A three-helix minibinder against a cyanobacterial phytochrome domain

The target is the phytochrome chromophore attachment site domain-containing protein from Cyanophyceae, possibly one domain of a longer chain. The binder covers a patch where two helices flank an exposed strand, with loops at the edges. The patch is mixed: aliphatic side chains give it greasy spots, while arginine, lysine and aspartate put charges of both signs close together. Structures and binding effects alike are computed, not measured: each verdict below reflects how a structure prediction model scored the modelled interface.

Target sequence: MMNSSKRGLSEVLSRITNKLQQDSLVNDALHELRKILNVDRVVLYYFYAQWKGQVTFESLSDRKYSIIGSTGPEECFNLEYAELYLAGRIKLTDDIESATISDCHRDFLRSLQVRSNLVAPVLTNGKLWGLLVAHQCNDVKTWQISDVDSIRQYSHNLSAAPSISEL
Starting binder sequence: MTLEEKEVQQAFSIFAKALQAMEEAKTREERLKVIKHYGKFAEPYSKEIKRKGLEAARKLRLDTGADPKIIDEYVDMIKKELIS

In silico complex, binder last:
């Protein structure tokens, strides 16, 4: 049996995952964004603690790309990196193999089959709720101005979703 | 999309990545290395295309919460090294 702290976290994460799955705004937003970006995967990564999170929702081109429930990699990040997202920074990575990112971060992305990565913060009530993340898995993708504008707008819209704003 | 618009998109992508890497770097020396790294990709584009792409990247950072003083410093470093 899990101890009470692990069981409590598991219950919280299950509740949040269920709320997101029942939220039509979340469902529509992630599926629409994946189609607009023409990518393999769009996920919501929920932070239950600073830099500790879990993938709680996904839209996929193919079920083989599923990463629902994945956690980590908090050991790869630092406070300054987190503060950029809290301020609103959108991170663009066209090719993880040539990007100026840490080996820790690169290895994590490799383990998830990521080739290209576009990350926007989901901010609600002045807090970093989590990340809206787009992945191209089958190929490298060069992120365009319109891609960035799209993920920014969808991340903003998600901040008002009942399953996100009422937490 | 016109050829000019396509080239500005490529320059934007290059400079957006350079600016984000410069913000994550700790020292001026590291930031100059970032500029050298991304400058190789920008080499094919005219000064006008580079200017437009860099301005789009600057606008993105300002619109997404960056400190204007810091971003303008980094933009000036890029201009000096790559668009002189």
């Amino acid at each position: 049996m899990m101890n009470s702290s692990k069981r409590g976290l598991s219950e919280v994460l299950s509740r949040i995952t269920n709320k997101l799955q029942q939220d039509s705004l979340v469902n529509d937003a992630l599926h629409e964004l994946r189609k607009i970006l023409n990518v393999d995967r769009v996920v919501l990564y929920y932070f239950y603690a600073q830099w500790k999170g879990q993938v709680t929702f996904e839209s996929l081109s193919d079920r083989k790309y599923s990463i629902i429930g994945s956690t980590g990699p908090e050991e790869c990040f630092n406070l300054e990196y987190a503060e950029l997202y809290l301020a609103g920074r959108i991170k663009l990575t066209d090719d993880i193999e040539s990007a100026t990112i840490s080996d820790c971060h690169r290895d994590f992305l490799r383990s998830l089959q990521v080739r290209s990565n576009l990350v926007a913060p989901v901010l609600t009530n002045g807090k970093l709720w989590g990340l809206l993340v787009a992945h191209q898995c089958n190929d490298v993708k060069t992120w365009q101005i319109s891609d960035v504008d799209s993920i920014r707008q969808y991340s903003h819209n998600l901040s008002a979703a009942p399953s996100i704003s009422e937490l | 999309m016109t050829l000019e618009e396509k080239e500005v998109q490529q320059a934007f992508s290059i400079f957006a990545k350079a600016l984000q890497a410069m913000e994550e770097a700790k020292t001026r020396e590291e930031r100059l290395k970032v500029i050298k790294h991304y400058g190789k990709f920008a080499e094919p584009y005219s000064k006008e295309i580079k200017r437009k792409g860099l301005e789009a990247a600057r606008k993105l950072r300002l619109d997404t919460g960056a400190d204007p003083k810091i971003i303008d410093e980094y933009v000036d470093m890029i201009k000096k090294e790559l668009i002189s």

In the starting model, helix 1 of the binder does most of the work. Its Gln9 and Phe12 sit by the target's Gln144 and Ile145, Lys17 pairs with Asp94, Gln20 lies along Lys91 and Leu92, and Glu24 faces Arg89 and Lys91. Helix 2 adds Tyr38 against the target's Thr100, and helix 3 adds Leu60 against Val148 and Arg61 against Arg89. This design is the first baseline.

The first candidate carries Glu24Asp, near the end of helix 1. With this substitution, the binder likely ranks below the baseline. The shorter acid still touches the target's Tyr81 and keeps its salt bridges to Arg89 and Lys91, so the direct contacts do not account for the loss. One possible cost is that the binder's Arg61 now comes close to Arg89, like charge near like charge. The baseline keeps Glu24.

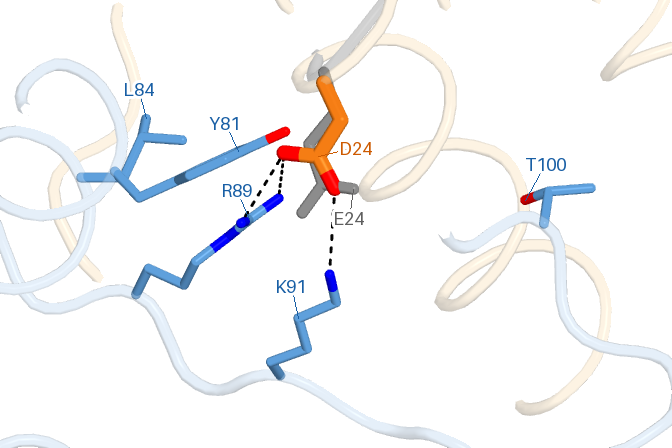
Close-up of Glu24Asp, with the old side chain gray, the new one orange and target residues including Tyr81, Arg89 and Lys91 blue. Here and below, any dashes link polar atoms that lie close in one sampled model; the text counts only contacts that most of the models share.

The next candidate pairs Gln9Lys on helix 1 with Arg61Glu on helix 3. If both are introduced into the binder, binding to the target is predicted to weaken by a large margin. In the baseline, Gln9 rests on Gln144 and Ile145 and its side chain hydrogen-bonds the backbone of Ile145, while Arg61 lies against Arg89. The model finds no reliable placement for the double variant, so there are no new contacts to read, and the loss cannot be assigned to either position. Neither substitution is kept.

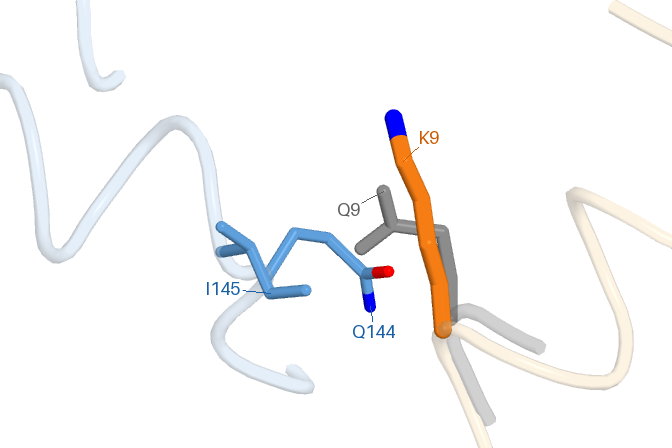
Close-up of Gln9Lys beside the target's Gln144 and Ile145.

Another pair follows on helix 1, Lys17Asp + Gln20Asn. If these were made, binding of this binder to the target would probably be greatly improved. The contacts do not make that obvious. Lys17 gives up its salt bridge with the target's Asp94, and Asp17 sets a second negative charge beside it. Asn20 still touches Lys91 but loses the hydrogen bond that Gln20 made to the backbone of Leu92. Elsewhere, His37 and Tyr38 gain side-chain hydrogen bonds to the backbone of Ser98 and Thr100, which may reflect a slightly resettled binder. The two changes were not separated. Both are carried forward, and the baseline now has Asp17 and Asn20.

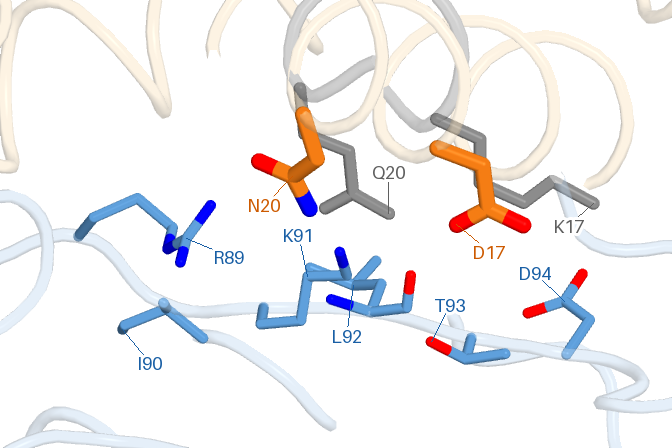
Close-up of Lys17Asp + Gln20Asn, with target residues from Arg89 to Asp94.

On this baseline, the candidate is Gln9Asn. Predicted binding after the substitution is much weaker. Gln9 had been resting on Gln144 and Ile145 and hydrogen-bonding the backbone of Ile145. Asparagine carries the same amide on a shorter side chain, so reach may be what is lost, but the model settles on no dependable pose that could confirm it. Gln9 stays.

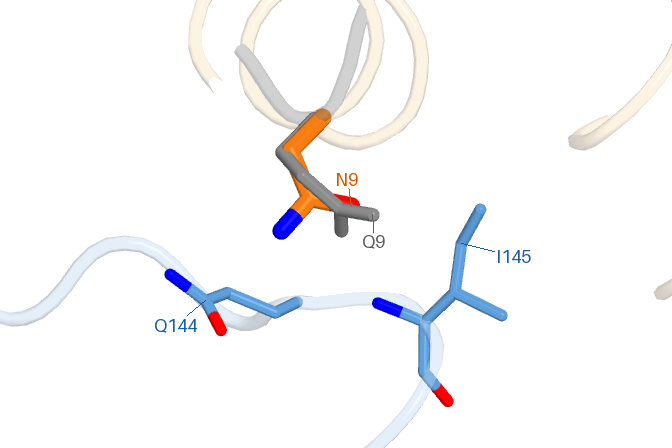
Close-up of Gln9Asn laid onto the earlier design's pose, near the target's Gln144 and Ile145.

Gln10Phe + Val34Tyr comes next, placing an aromatic ring on helix 1 and another on helix 2. The pair is predicted to weaken binding to the target severely. Gln10 had lain against the target's Thr142, and Val34 only grazed Thr100. Both new side chains are much larger, and crowding is a plausible cause, though the complex is not confidently placed and the two effects remain tangled. The baseline is unchanged.

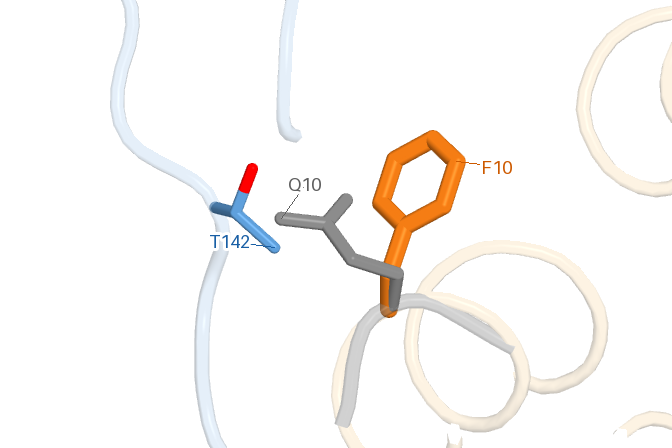
Close-up of Gln10Phe laid onto the earlier design's pose, with the target's Thr142.

Position 17 is then revisited with Asp17Gln. With this substitution, the binder likely ranks above the baseline, a plain gain. Asp17 had sat close to the target's Asp94, two negative charges side by side. Gln17 instead touches Leu92, Thr93 and Asp94, and its side chain hydrogen-bonds both the backbone and the side chain of Asp94. Swapping a repelling charge for a neutral amide is the likely reason. Asn20 also gains a side-chain hydrogen bond to the backbone of Leu92. The substitution is carried forward, so the baseline now has Gln17 and Asn20.

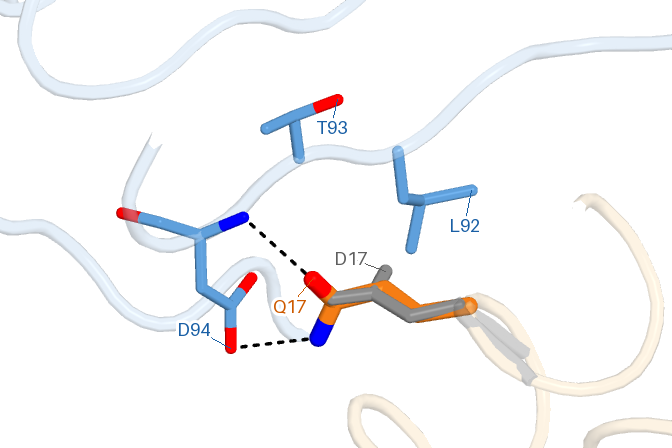
Close-up of Asp17Gln, with the target's Leu92, Thr93 and Asp94.

The following candidate changes two neighbors on helix 2, His37Val + Tyr38Met. If both are introduced into the binder, predicted binding to the target will stay about the same. His37 and Tyr38 each hydrogen-bond target backbone, at Ser98 and Thr100 respectively, and both rest on Thr100. Val37 keeps only the contact with Thr100, and Met38 hardly reaches it. Losing these polar contacts without a clear penalty suggests that this edge contributes little. The baseline keeps His37 and Tyr38.

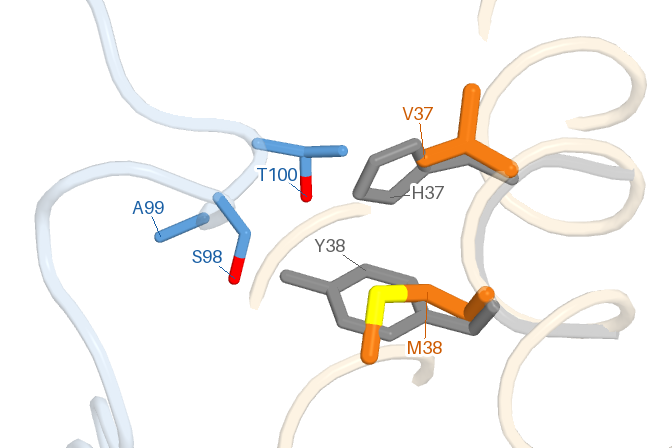
Close-up of His37Val + Tyr38Met, with the target's Ser98, Ala99 and Thr100.

Glu23Met alters helix 1 where it passes the target's Leu84. If it were made, binding of this binder to the target would probably be left almost untouched. Glu23 lies against Leu84, while Met23 makes only light contact with Leu84 and Arg89. Nearby, Asn20 turns from Lys91 and the backbone of Ile90 and Leu92 toward Arg89, and Arg61 gains a side-chain hydrogen bond to the backbone of Ile90. These gains and losses may roughly cancel. Glu23 remains in the baseline.

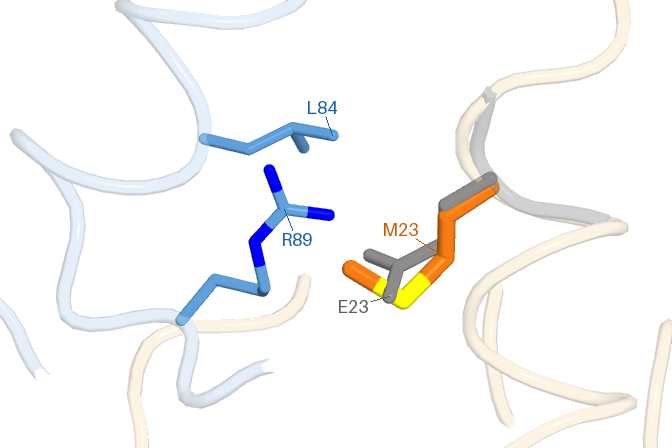
Close-up of Glu23Met, with the target's Leu84 and Arg89.

Next comes Glu23Arg + Glu24Phe, which removes two adjacent acids from helix 1. Predicted binding after this pair is far weaker. Glu23 had touched Leu84, and Glu24 had touched Tyr81 while forming salt bridges with Arg89 and Lys91. Phenylalanine cannot form those salt bridges, and Arg23 adds positive charge to an already positive area, so a charge mismatch is likely. With no trustworthy pose and no single variants of these two, the shares stay unknown. Both glutamates are retained.

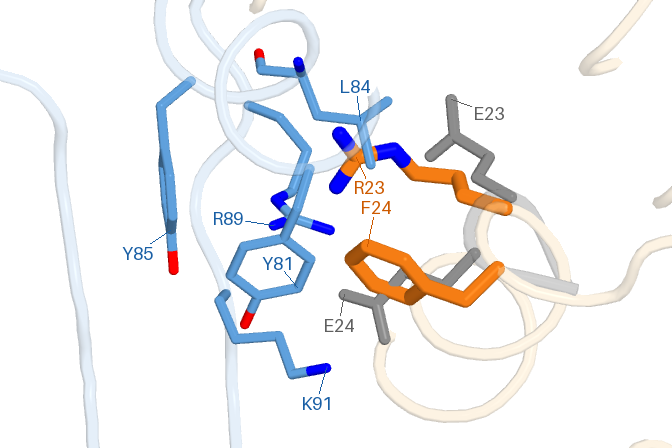
Close-up of Glu23Arg + Glu24Phe laid onto the earlier design's pose, with target residues including Tyr81, Leu84, Arg89 and Lys91.

Glu24Asp returns, now on the baseline with Gln17 and Asn20. This time the substitution is predicted to leave binding to the target about unchanged. Asp24 again touches Tyr81 and keeps its salt bridges with Arg89 and Lys91, and the backbone of Asn20 gains a hydrogen bond to Arg89. The close approach of Arg61 to Arg89 seen in the first attempt is absent here, which may be why the cost disappears. Glu24 stays in the baseline.

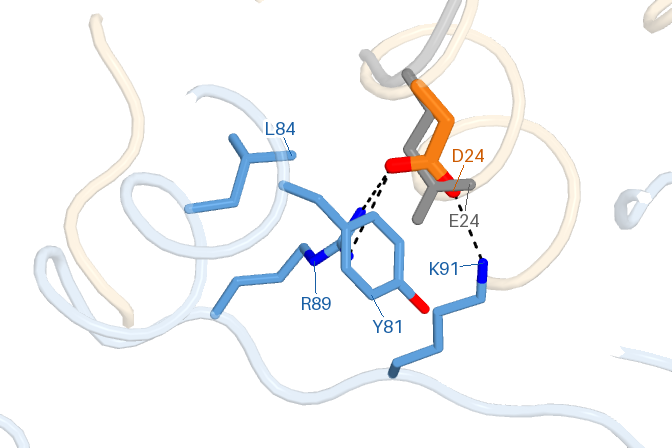
Close-up of Glu24Asp on the later baseline, with the target's Tyr81, Leu84, Arg89 and Lys91.

Gln9Asn is also tried again on this newer baseline. With it, the binder likely ranks alongside the baseline. Asn9 still touches Gln144 and hydrogen-bonds the backbone of Ile145, giving up only its packing against Ile145. The earlier attempt differed in having Asp17 rather than Gln17, so a firmer hold at position 17 may let the shorter amide pass. Gln9 is kept.

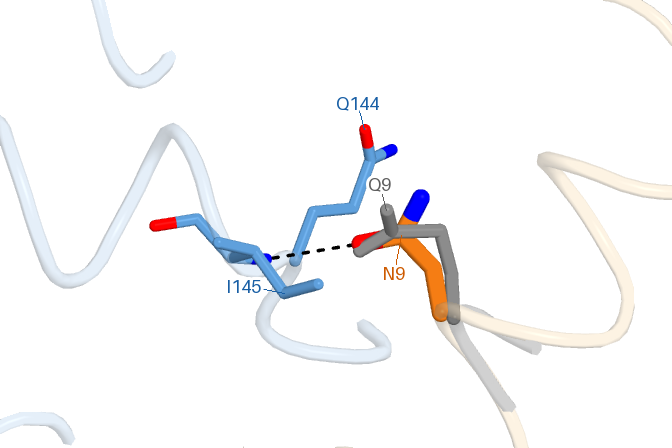
Close-up of Gln9Asn on the later baseline, with the target's Gln144 and Ile145.

Ser13Thr + Leu60Asp changes helix 1 and helix 3 together. If the pair is introduced into the binder, binding to the target is expected to weaken drastically. Ser13 hydrogen-bonds the target's Asp94, and Leu60 sits against Val148. Placing a charged aspartate against a greasy valine is the likelier problem, but Ser13Thr is not tested alone, and the model offers no confident placement. The baseline keeps Ser13 and Leu60.

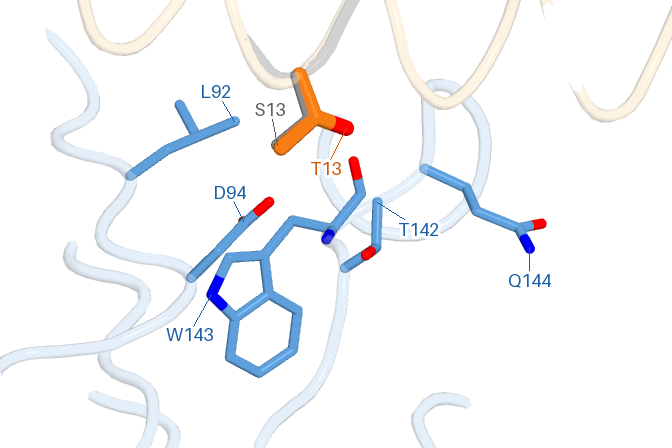
Close-up of Ser13Thr laid onto the earlier design's pose, with target residues including Leu92, Asp94 and Gln144.

Ala66Gly lies in a loop after helix 3. If this substitution were made, binding of this binder to the target would probably be much the same. Neither alanine nor glycine makes a steady contact with the target, which fits the small effect. Ala66 stays.

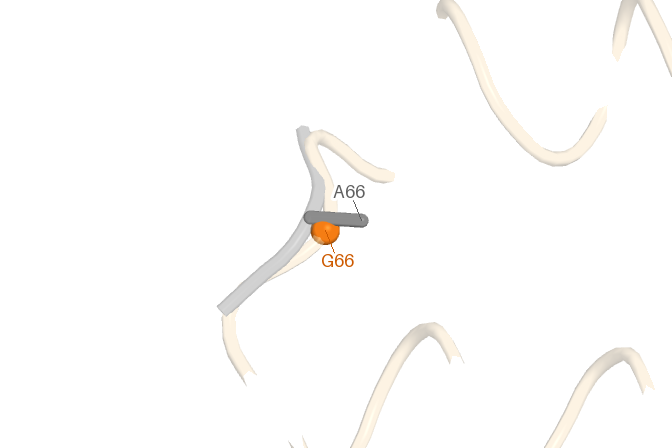
Close-up of Ala66Gly, with no target residue close enough to be drawn.

Phe41Tyr adds a hydroxyl on helix 2. Predicted binding after it is about the same. Both rings just brush the target's Ser98, so the added polarity probably has little to act on. The baseline retains Phe41.

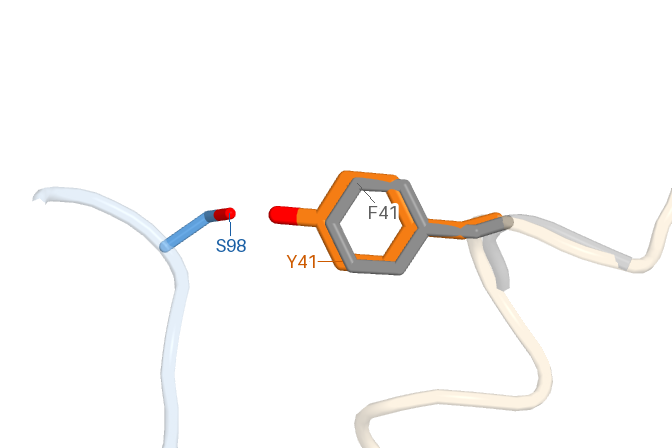
Close-up of Phe41Tyr, with the target's Ser98.

Val34Ala trims another helix 2 side chain. It is predicted to leave binding to the target about unchanged. Val34 made only slight contact with Thr100, and Ala34 makes none that lasts, so little was there to lose. Tyr38 gains a hydrogen bond to Thr100. Val34 is kept.

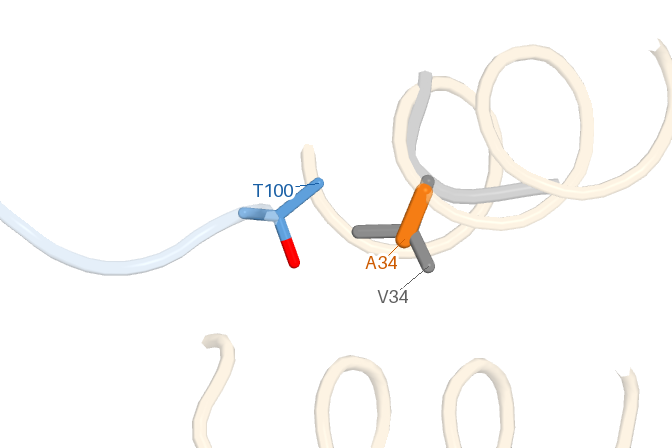
Close-up of Val34Ala, with the target's Thr100.

At position 37, the candidate is His37Lys. With it, the binder likely ranks alongside the baseline. His37 hydrogen-bonds the backbone of Ser98 and rests on Thr100. Lys37 hydrogen-bonds the backbone of Ser98 and Ala99 and also Thr100. One set of polar contacts replaces another, again with no clear effect. His37 remains.

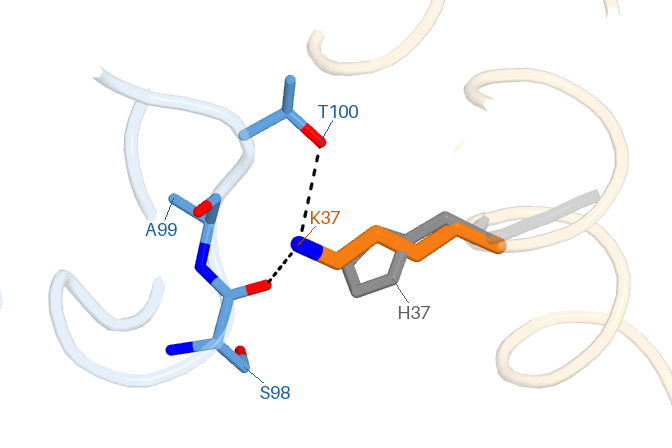
Close-up of His37Lys, with the target's Ser98, Ala99 and Thr100.

The last candidate is Leu60Met on helix 3. If it is introduced into the binder, predicted binding to the target will stay about the same. Methionine, also hydrophobic, still sits against Val148, which probably explains the tolerance. Leu60 is retained.

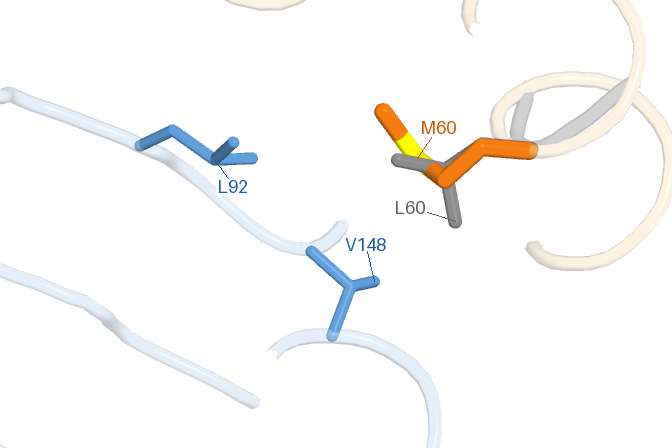
Close-up of Leu60Met, with the target's Leu92 and Val148.

The overall best is therefore the baseline with Gln17 and Asn20, which differs from the start by Lys17Gln + Gln20Asn and is predicted to bind far more strongly.

Final binder sequence: MTLEEKEVQQAFSIFAQALNAMEEAKTREERLKVIKHYGKFAEPYSKEIKRKGLEAARKLRLDTGADPKIIDEYVDMIKKELIS

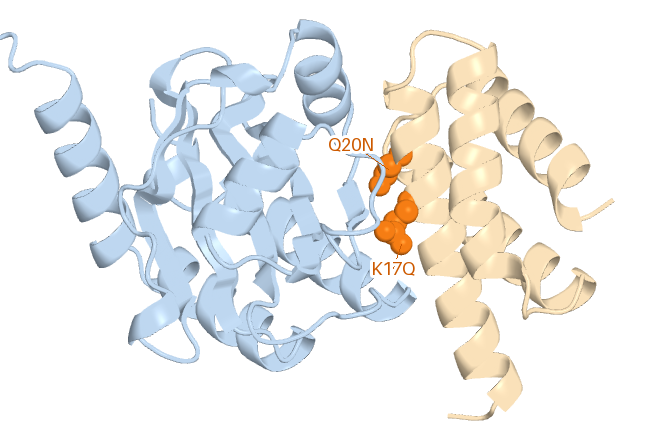
The whole final complex, target pale blue and binder pale orange, with the side chains that differ from the start as orange spheres.

For this target, the predictions favor a helix 1 that matches the patch residue by residue. Position 17, facing Asp94, favors a neutral, hydrogen-bonding side chain such as glutamine over aspartate; lysine was replaced only alongside Gln20Asn, so its own merit is unsettled. Asparagine at 20 belongs to the best design and reaches the backbone of Ile90 and Leu92, but its separate contribution is unknown. Position 9 suits an amide that reaches the backbone of Ile145: glutamine serves throughout, and asparagine holds up only once Gln17 is present. Position 24 favors an acid facing Arg89 and Lys91, with glutamate the safer length.

On helix 3, position 60 wants a hydrophobic side chain against Val148, and leucine and methionine both serve. Helix 2 is more forgiving: positions 34, 37, 38 and 41 each accept at least one replacement with little predicted change, so they offer less to gain.

The things to avoid are an acid beside Asp94 and, with less certainty because the evidence comes from pairs, a charge against Val148, loss of the acids at 23 and 24 together, and bulky rings at 10 and 34.